A binder to this site had to cover exposed leucine, valine and aromatic side chains while accommodating the acidic and basic groups scattered around them. The target was a CUE domain-containing protein from Micromonosporaceae, possibly just one domain of it, and the starting design was a 64-residue minibinder with three helices. All structures and binding effects described here were computed, and none was measured.

Target sequence: MNRSVTDDAEAESQVPDAEDGALIEILSVLRQHFPEVDDATVVEHVNDIHKRYAAAPVRDFVPLLVEREARATLTRLTGETVPAPDQRAE

Starting binder sequence: SDEEIRMIYRIIRRKAPNEERRKELRKSFYAFRRQLKESGLLSPKEIRELVSKIESVMKKVFSN

Structure prediction before any mutation:
Amino acid sequence: MNRSVTDDAEAESQVPDAEDGALIEILSVLRQHFPEVDDATVVEHVNDIHKRYAAAPVRDFVPLLVEREARATLTRLTGETVPAPDQRAE
Amino acid sequence: SDEEIRMIYRIIRRKAPNEERRKELRKSFYAFRRQLKESGLLSPKEIRELVSKIESVMKKVFSN
């Protein structure tokens, strides 16, 4: 007896992987910039933010939004423990 | 800032290596702008800043 279930579960099996590759690059960059933050914490923030864009129809620039928001979050976390006047943004 | 611009450059070069793909990415970028405005996730100022950065990099890459 064959199970012939023709279901359209492709909604779950995402198309690839270039987006996932970009997220890996984002994690690498953020870990370098925020070495004082636990790796697991960085991963959780990036994944949580990325999920917020799950329904976005245009995907090409989603990694850019994720990096921008994750960086702002981590800056706020570390800025609270680091003296604000010692910034080299000039 | 610098890291954001580097990421934009990487995306554009990866997605638009030739003239046909450049036209496709411009269309996608226009749709992305609309998506940002409709989402309400970024302020109008943040949208202008981000859009301006992407346009600047596209102009540089596409004009060689």

Each variant was built from the best design so far and compared with it. Mutations always refer to the binder.

## Variant 1: Met7Arg + Leu50Arg

Met7, on helix 1, lay against target Ile26, Pro63, Leu64 and Glu67, while Leu50, on helix 3, touched target Leu64 and Arg68. With arginine at both positions, predicted binding was weaker, and the starting design was retained.

Arg7 formed a salt bridge with target Glu67 but sat near the like charge of target Arg71, and Arg50 paired with target Glu69. The new ion pairs probably could not repay the loss of nonpolar cover over target Leu64.

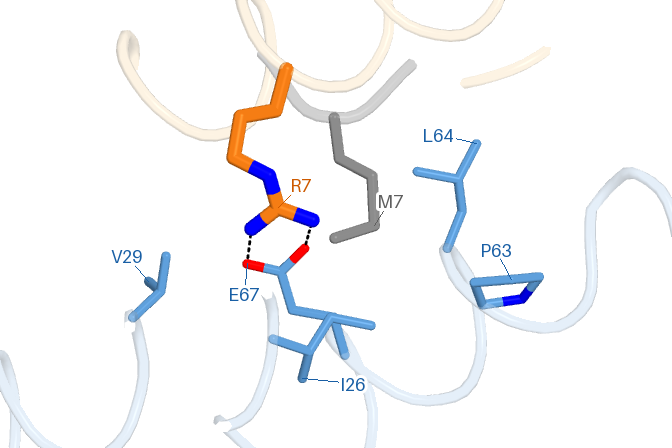
Met7Arg is shown with target Ile26, Pro63, Leu64 and Glu67, with the old side chain in gray, the new one in orange and target residues in blue. Only one of the repeated predictions is pictured each time, with dashes for its possible hydrogen bonds; the text goes by what most predictions agree on, which may be fewer bonds.

## Variant 2: Lys15Ala + Leu50Phe

Lys15, on helix 1, made a salt bridge with target Asp60, and Leu50 rested on target Leu64 and Arg68. The calculation disfavored this pair, so it was dropped.

Ala15 hardly reached target Asp60, and Phe50 met target Leu64 and Leu65 but left Arg68. Removing an ion pair with little in its place may have been costly, as may fitting a rigid ring at position 50.

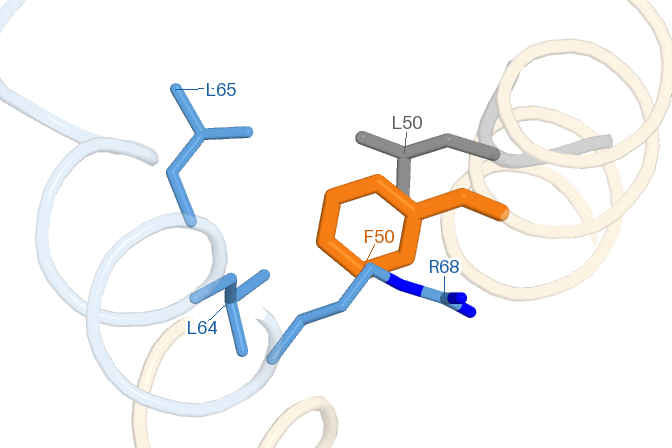
Leu50Phe is shown with target Leu64, Leu65 and Arg68.

## Variant 3: Glu24Arg + Ser39Met

Neither Glu24 nor Ser39, both on helix 2, had a lasting contact with the target. The variant was a better predicted binder and became the best design so far.

Met39 reached target Tyr53, plausibly because its long, flexible side chain could settle against the ring. Arg24 had no stable partner in this model, though its positive charge may have suited the acidic target. Either mutation could have contributed.

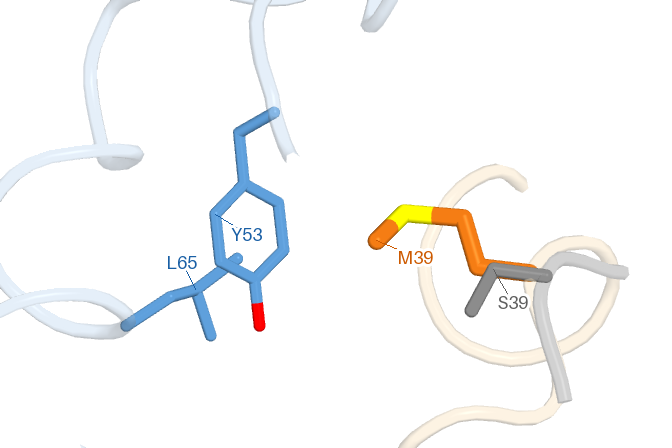
Ser39Met is shown with target Tyr53 and Leu65.

## Variant 4: Glu3Tyr + Leu25Ile

Glu3, early in helix 1, hydrogen-bonded to target His33 and lay near the like charge of target Glu67. Leu25, on helix 2, contacted target Asp60 and Phe61. The result was a large predicted loss, and neither mutation was kept.

Tyr3 lay against target Val29 and Glu67 without the hydrogen bond, while Ile25 only grazed its former partners. Isoleucine branches closer to the backbone than leucine, which may have loosened the fit around target Phe61.

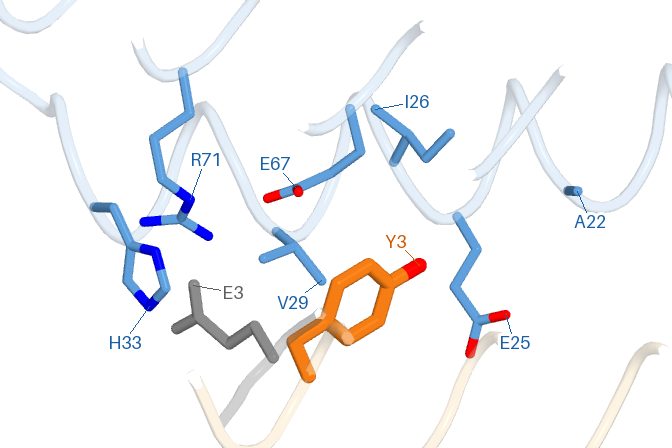
Glu3Tyr is shown with target Val29, His33, Glu67 and their neighbors.

## Variant 5: Met7Leu + Leu50Pro

Met7 spanned target Ile26, Pro63, Leu64 and Glu67, whereas Leu50 only brushed target Leu64, Leu65 and Arg68 in this model. Predicted binding was much weaker, and the variant was discarded.

No reliable binding pose emerged, so new contacts could not be assigned. Proline lacks the backbone NH that a helix needs and may have disrupted helix 3, although a cost from Leu7 could not be excluded.

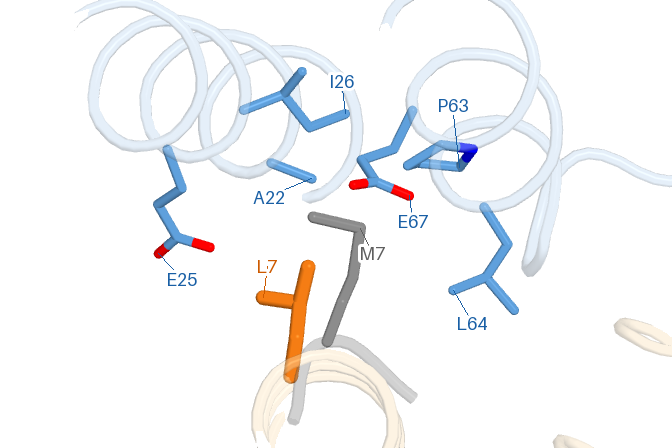
Met7Leu is shown with target Ile26, Pro63, Leu64 and Glu67, with the variant laid onto the earlier design's pose.

## Variant 6: Glu3Val + Ala31Val

Glu3 held its hydrogen bond to target His33, and Ala31, on helix 2, was scarcely in contact with target Val58. Two valines made a poorer predicted binder, leaving the best design so far unchanged.

Val3 touched target Val29 and Glu67, and Val31 met target Val58, but binder Phe29 lost contact with target Phe61. Valine's low helix propensity, or that lost packing, may have outweighed the additions.

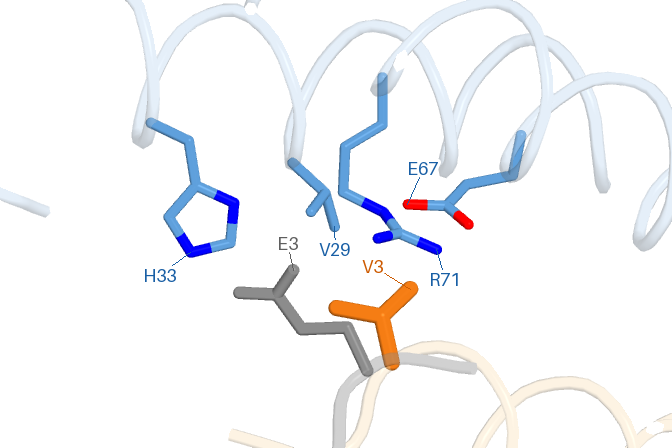
Glu3Val is shown with target Val29, His33, Glu67 and Arg71.

## Variant 7: Phe29Leu + Leu41Ile

Phe29, on helix 2, sat against target Phe61, and Leu41, in the following loop, against target Tyr53. This pair brought a predicted gain and was carried forward.

Leu29 preserved the contact with target Phe61, while Ile41 touched both Tyr53 and Leu65 of the target. A smaller residue may have fitted better beside the target's phenylalanine, and a loop can accommodate isoleucine's branching, but the two effects were not separated.

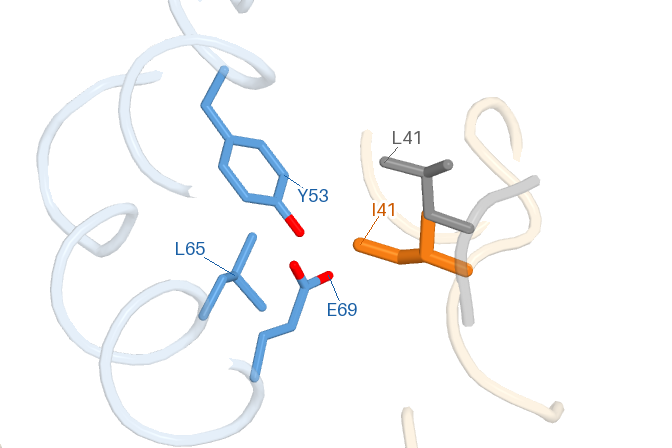
Leu41Ile is shown with target Tyr53, Leu65 and Glu69.

## Variant 8: Phe32His + Met58Gln

Phe32, on helix 2, covered target Val58, Phe61 and Leu65, while Met58, on helix 3, just reached target Phe61. The calculation strongly disfavored the variant, which was set aside.

The binder could no longer be placed with confidence. Both mutations put polar groups beside a hydrophobic patch, where shedding water would probably have cost more than any hydrogen bond returned.

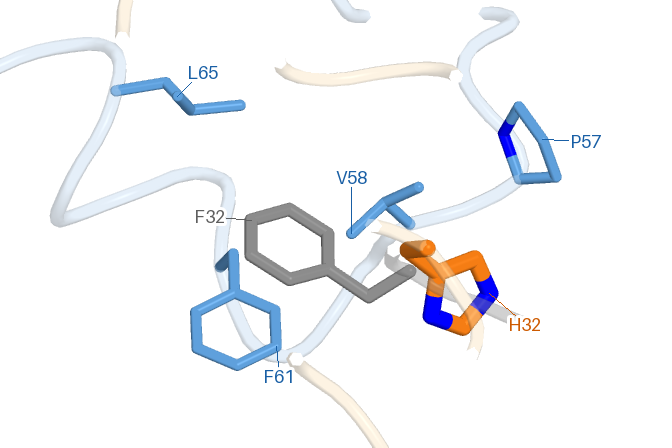
Phe32His is shown with target Pro57, Val58, Phe61 and Leu65.

## Variant 9: Glu3Ala + Leu42Met

Glu3 now rested on target Val29 and His33, and the loop residue Leu42 skimmed target Leu65. Predicted binding was essentially unchanged, and the mutations were not adopted.

Ala3 made only faint contact with the same partners, as did Met42 with target Leu65 and Arg68. Unless two effects canceled, the Glu3 side chain contributed little, so losing its contacts was unlikely to be the whole explanation for variants 4 and 6.

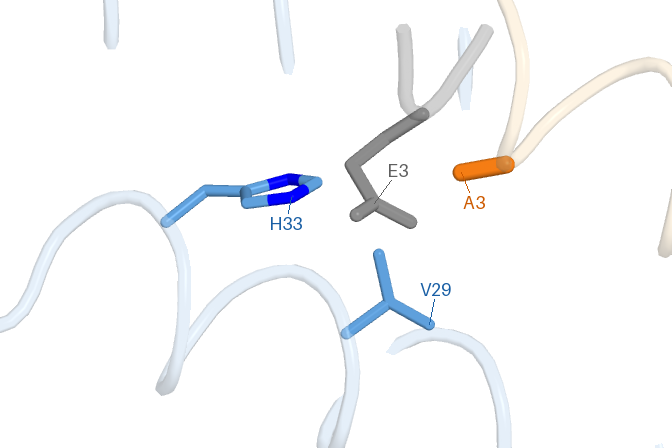
Glu3Ala is shown with target Val29 and His33.

## Variant 10: Glu3Lys + Lys53Arg

Glu3 touched target Val29 and His33, while binder Lys53, on helix 3, lay near the positive charge of target Arg68. The outcome was a predicted loss, so the best design so far stood.

Lys3 hydrogen-bonded to target His33, and Arg53 remained close to target Arg68, leaving that repulsion unresolved. These contacts did not clearly explain the decline.

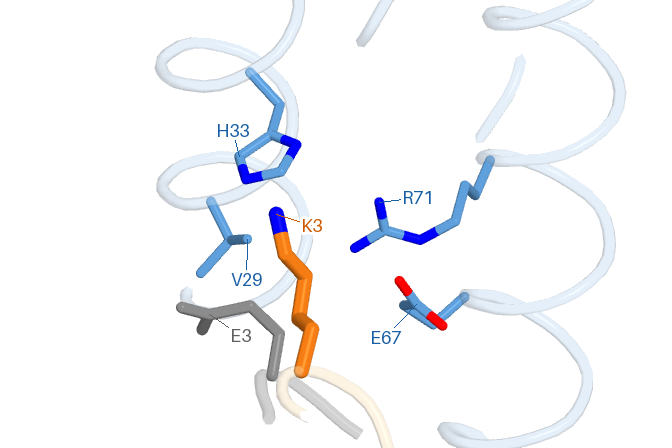
Glu3Lys is shown with target Val29, His33, Glu67 and Arg71.

## Variant 11: Lys15Leu + Leu42Met

Lys15 had been paired with target Asp60, and Leu42 had only a glancing contact with target Leu65. The calculation favored this variant, making it the best design so far.

Leu15 packed against target Ala18, while Met42 barely reached target Arg68. Elsewhere on helix 1, Arg10 gained a salt bridge to target Glu67, Met7 met target Arg68, and Glu3 left its partners. Leu42Met had also appeared in the neutral variant 9, which pointed to Leu15 without proving it responsible. Leucine may have supplied packing that alanine was too short to offer in variant 2.

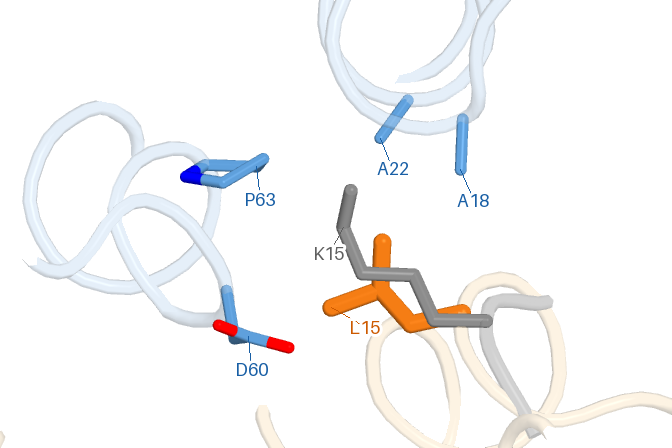
Lys15Leu is shown with target Ala18, Ala22, Asp60 and Pro63, with the old binder laid onto the new pose.

## Variant 12: Leu15Phe + Leu29Phe

Leu15 contacted target Ala18, and Leu29 contacted target Phe61. Phenylalanine at both positions gave a far poorer predicted binder, and the leucines stayed.

Phe15 spread over target Ala18, Glu19 and Asp60, and Phe29 still touched target Phe61. However, binder Arg10 lost its salt bridge to target Glu67, and Met7 left target Arg68. The added bulk may have shifted helix 1.

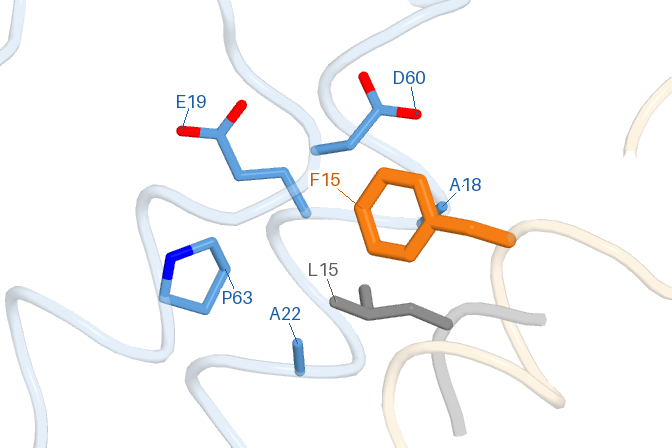
Leu15Phe is shown with target Ala18, Glu19, Asp60 and their neighbors.

## Variant 13: Leu36Tyr + Leu50Ile

Leu36, on helix 2, lay on target Leu65, and Leu50 on target Leu64 and Arg68. Predicted binding fell sharply, and the variant went no further.

Tyr36 touched target Tyr53, Ala56, Pro57 and Leu65 and hydrogen-bonded to the backbone of target Pro57 and Val58. Ile50 kept only target Leu64, and helix 1 lost contacts with target Val29 and Glu67. The locally richer contacts may have come at the expense of the overall fit.

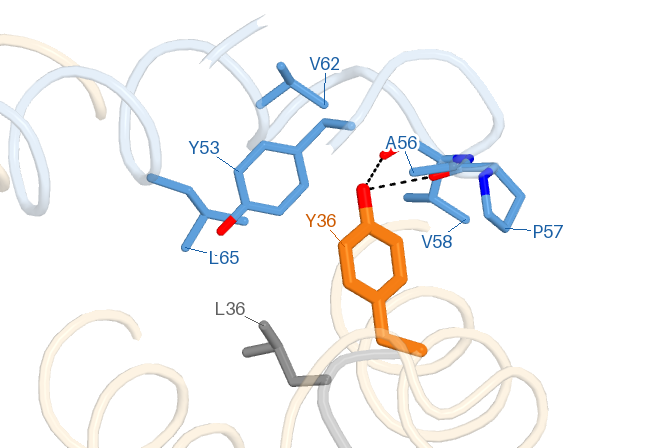
Leu36Tyr is shown with target Tyr53, Ala56, Pro57, Val58 and Leu65.

## Variant 14: Arg10Lys + Ile12Trp

On helix 1, Arg10 lay along target Glu25 and Val29 and paired with target Glu67, despite target Arg71 nearby. Ile12 touched target Phe61. A large predicted loss followed, and both mutations were rejected.

Lys10 made a salt bridge to target Glu25 instead, and Trp12 still met target Phe61, but binder Met7 left target Leu64 and Arg68. Lysine's smaller charged group or tryptophan's bulk may have unseated the helix.

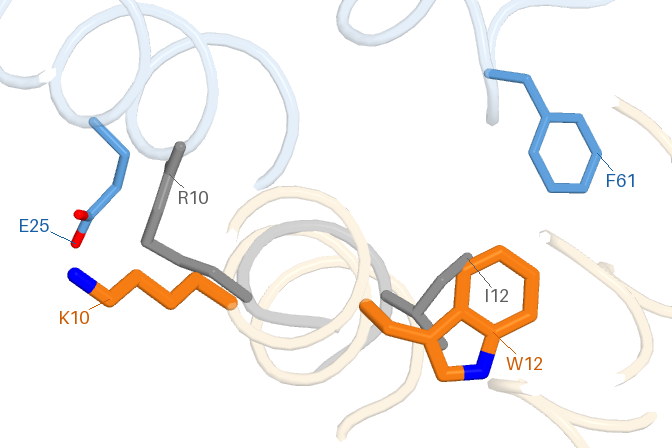
Arg10Lys + Ile12Trp is shown with target Glu25 and Phe61, with the old binder laid onto the new pose.

## Variant 15: Leu15Phe + Phe32Leu

Leu15 sat against target Ala18, while Phe32 bridged target Phe61 and Leu65. This combination was heavily disfavored by the calculation and was not kept.

Phe15 touched target Ala18, Glu19, Ala22 and Pro63, but Leu32 no longer reached target Leu65, and binder Ile12 lost target Phe61. The variant may have had too much bulk at the edge of the site and too little at its center.

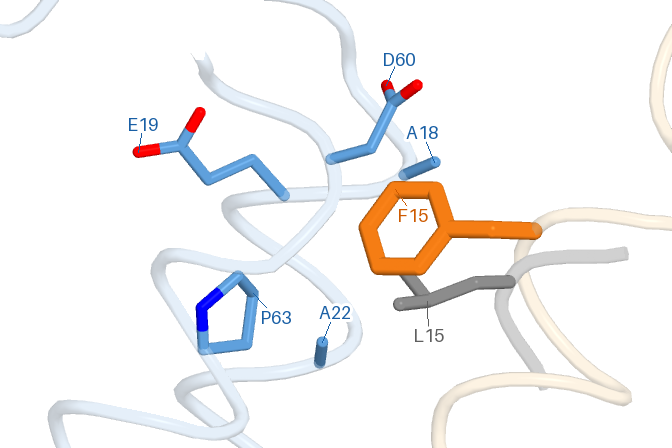
Leu15Phe is shown with target Ala18, Glu19, Ala22 and Pro63.

## Variant 16: Ile8Leu + Arg24Asn

Ile8, on helix 1, contacted target Leu64, and Arg24 by now formed a salt bridge with target Asp60. The variant was a much poorer predicted binder and was not carried forward.

Leu8 still touched target Leu64, but Asn24 found no lasting partner, and binder Met7 slipped off target Leu64 and Arg68. Arg24 may have taken over the pairing once supplied by Lys15, although the altered shape at position 8 could also have mattered.

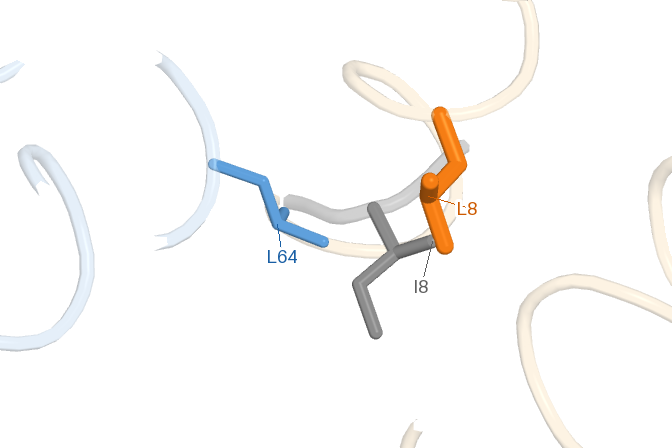
Ile8Leu is shown with target Leu64.

## The resulting design

Variant 11 was the best overall, carrying Lys15Leu + Glu24Arg + Phe29Leu + Ser39Met + Leu41Ile + Leu42Met. It was a far better predicted binder than the starting design, with a confidently modelled interface.

Final binder sequence: SDEEIRMIYRIIRRLAPNEERRKRLRKSLYAFRRQLKEMGIMSPKEIRELVSKIESVMKKVFSN

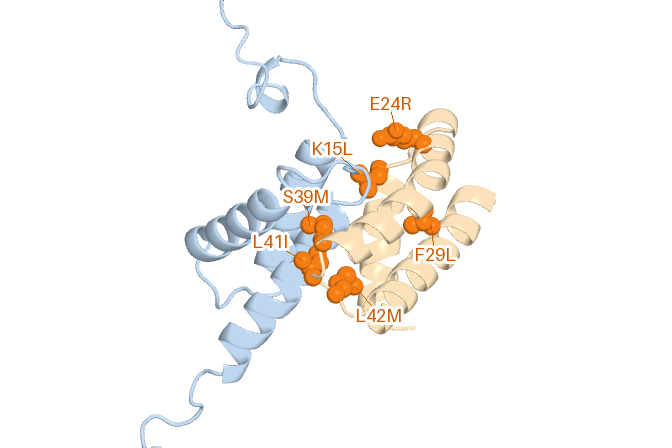
The whole final complex is shown with the target in pale blue, the binder in pale orange and the side chains that differ from the start as orange spheres.

## What the predictions favored

The predictions favored close nonpolar packing around target Phe61, Leu64 and Leu65. Binder Ile12, Leu25, Leu29, Phe32, Ile54 and Met58 surrounded the phenylalanine. Met7, Ile8, Ile11, Leu50 and Ile54 covered target Leu64, while Phe32 and Leu36 covered target Leu65. Most of these were aliphatic, with an aromatic ring preferred at position 32. At the edges, the favored design placed Leu15 against target Ala18 and both Met39 and Ile41 against target Tyr53.

Complementary charges ringed this center. Binder Glu4 paired with target Arg68, and binder Arg10, Arg14 and Arg24 with target Glu67, Glu25 and Asp60, respectively. Binder Gln35 added a hydrogen bond to the backbone of target Val58.

Because mutations came in pairs, the cautions applied to combinations more firmly than to single residues. The calculation disfavored charged or polar groups in the hydrophobic center, proline within a helix, and larger rings at binder positions 12, 15 and 36. Every variant that replaced Leu50 was a predicted loss, as were those that swapped leucine and isoleucine at positions 8 and 25. Extra contacts at one position were no guarantee of a predicted gain, especially when helix 1 lost contacts elsewhere.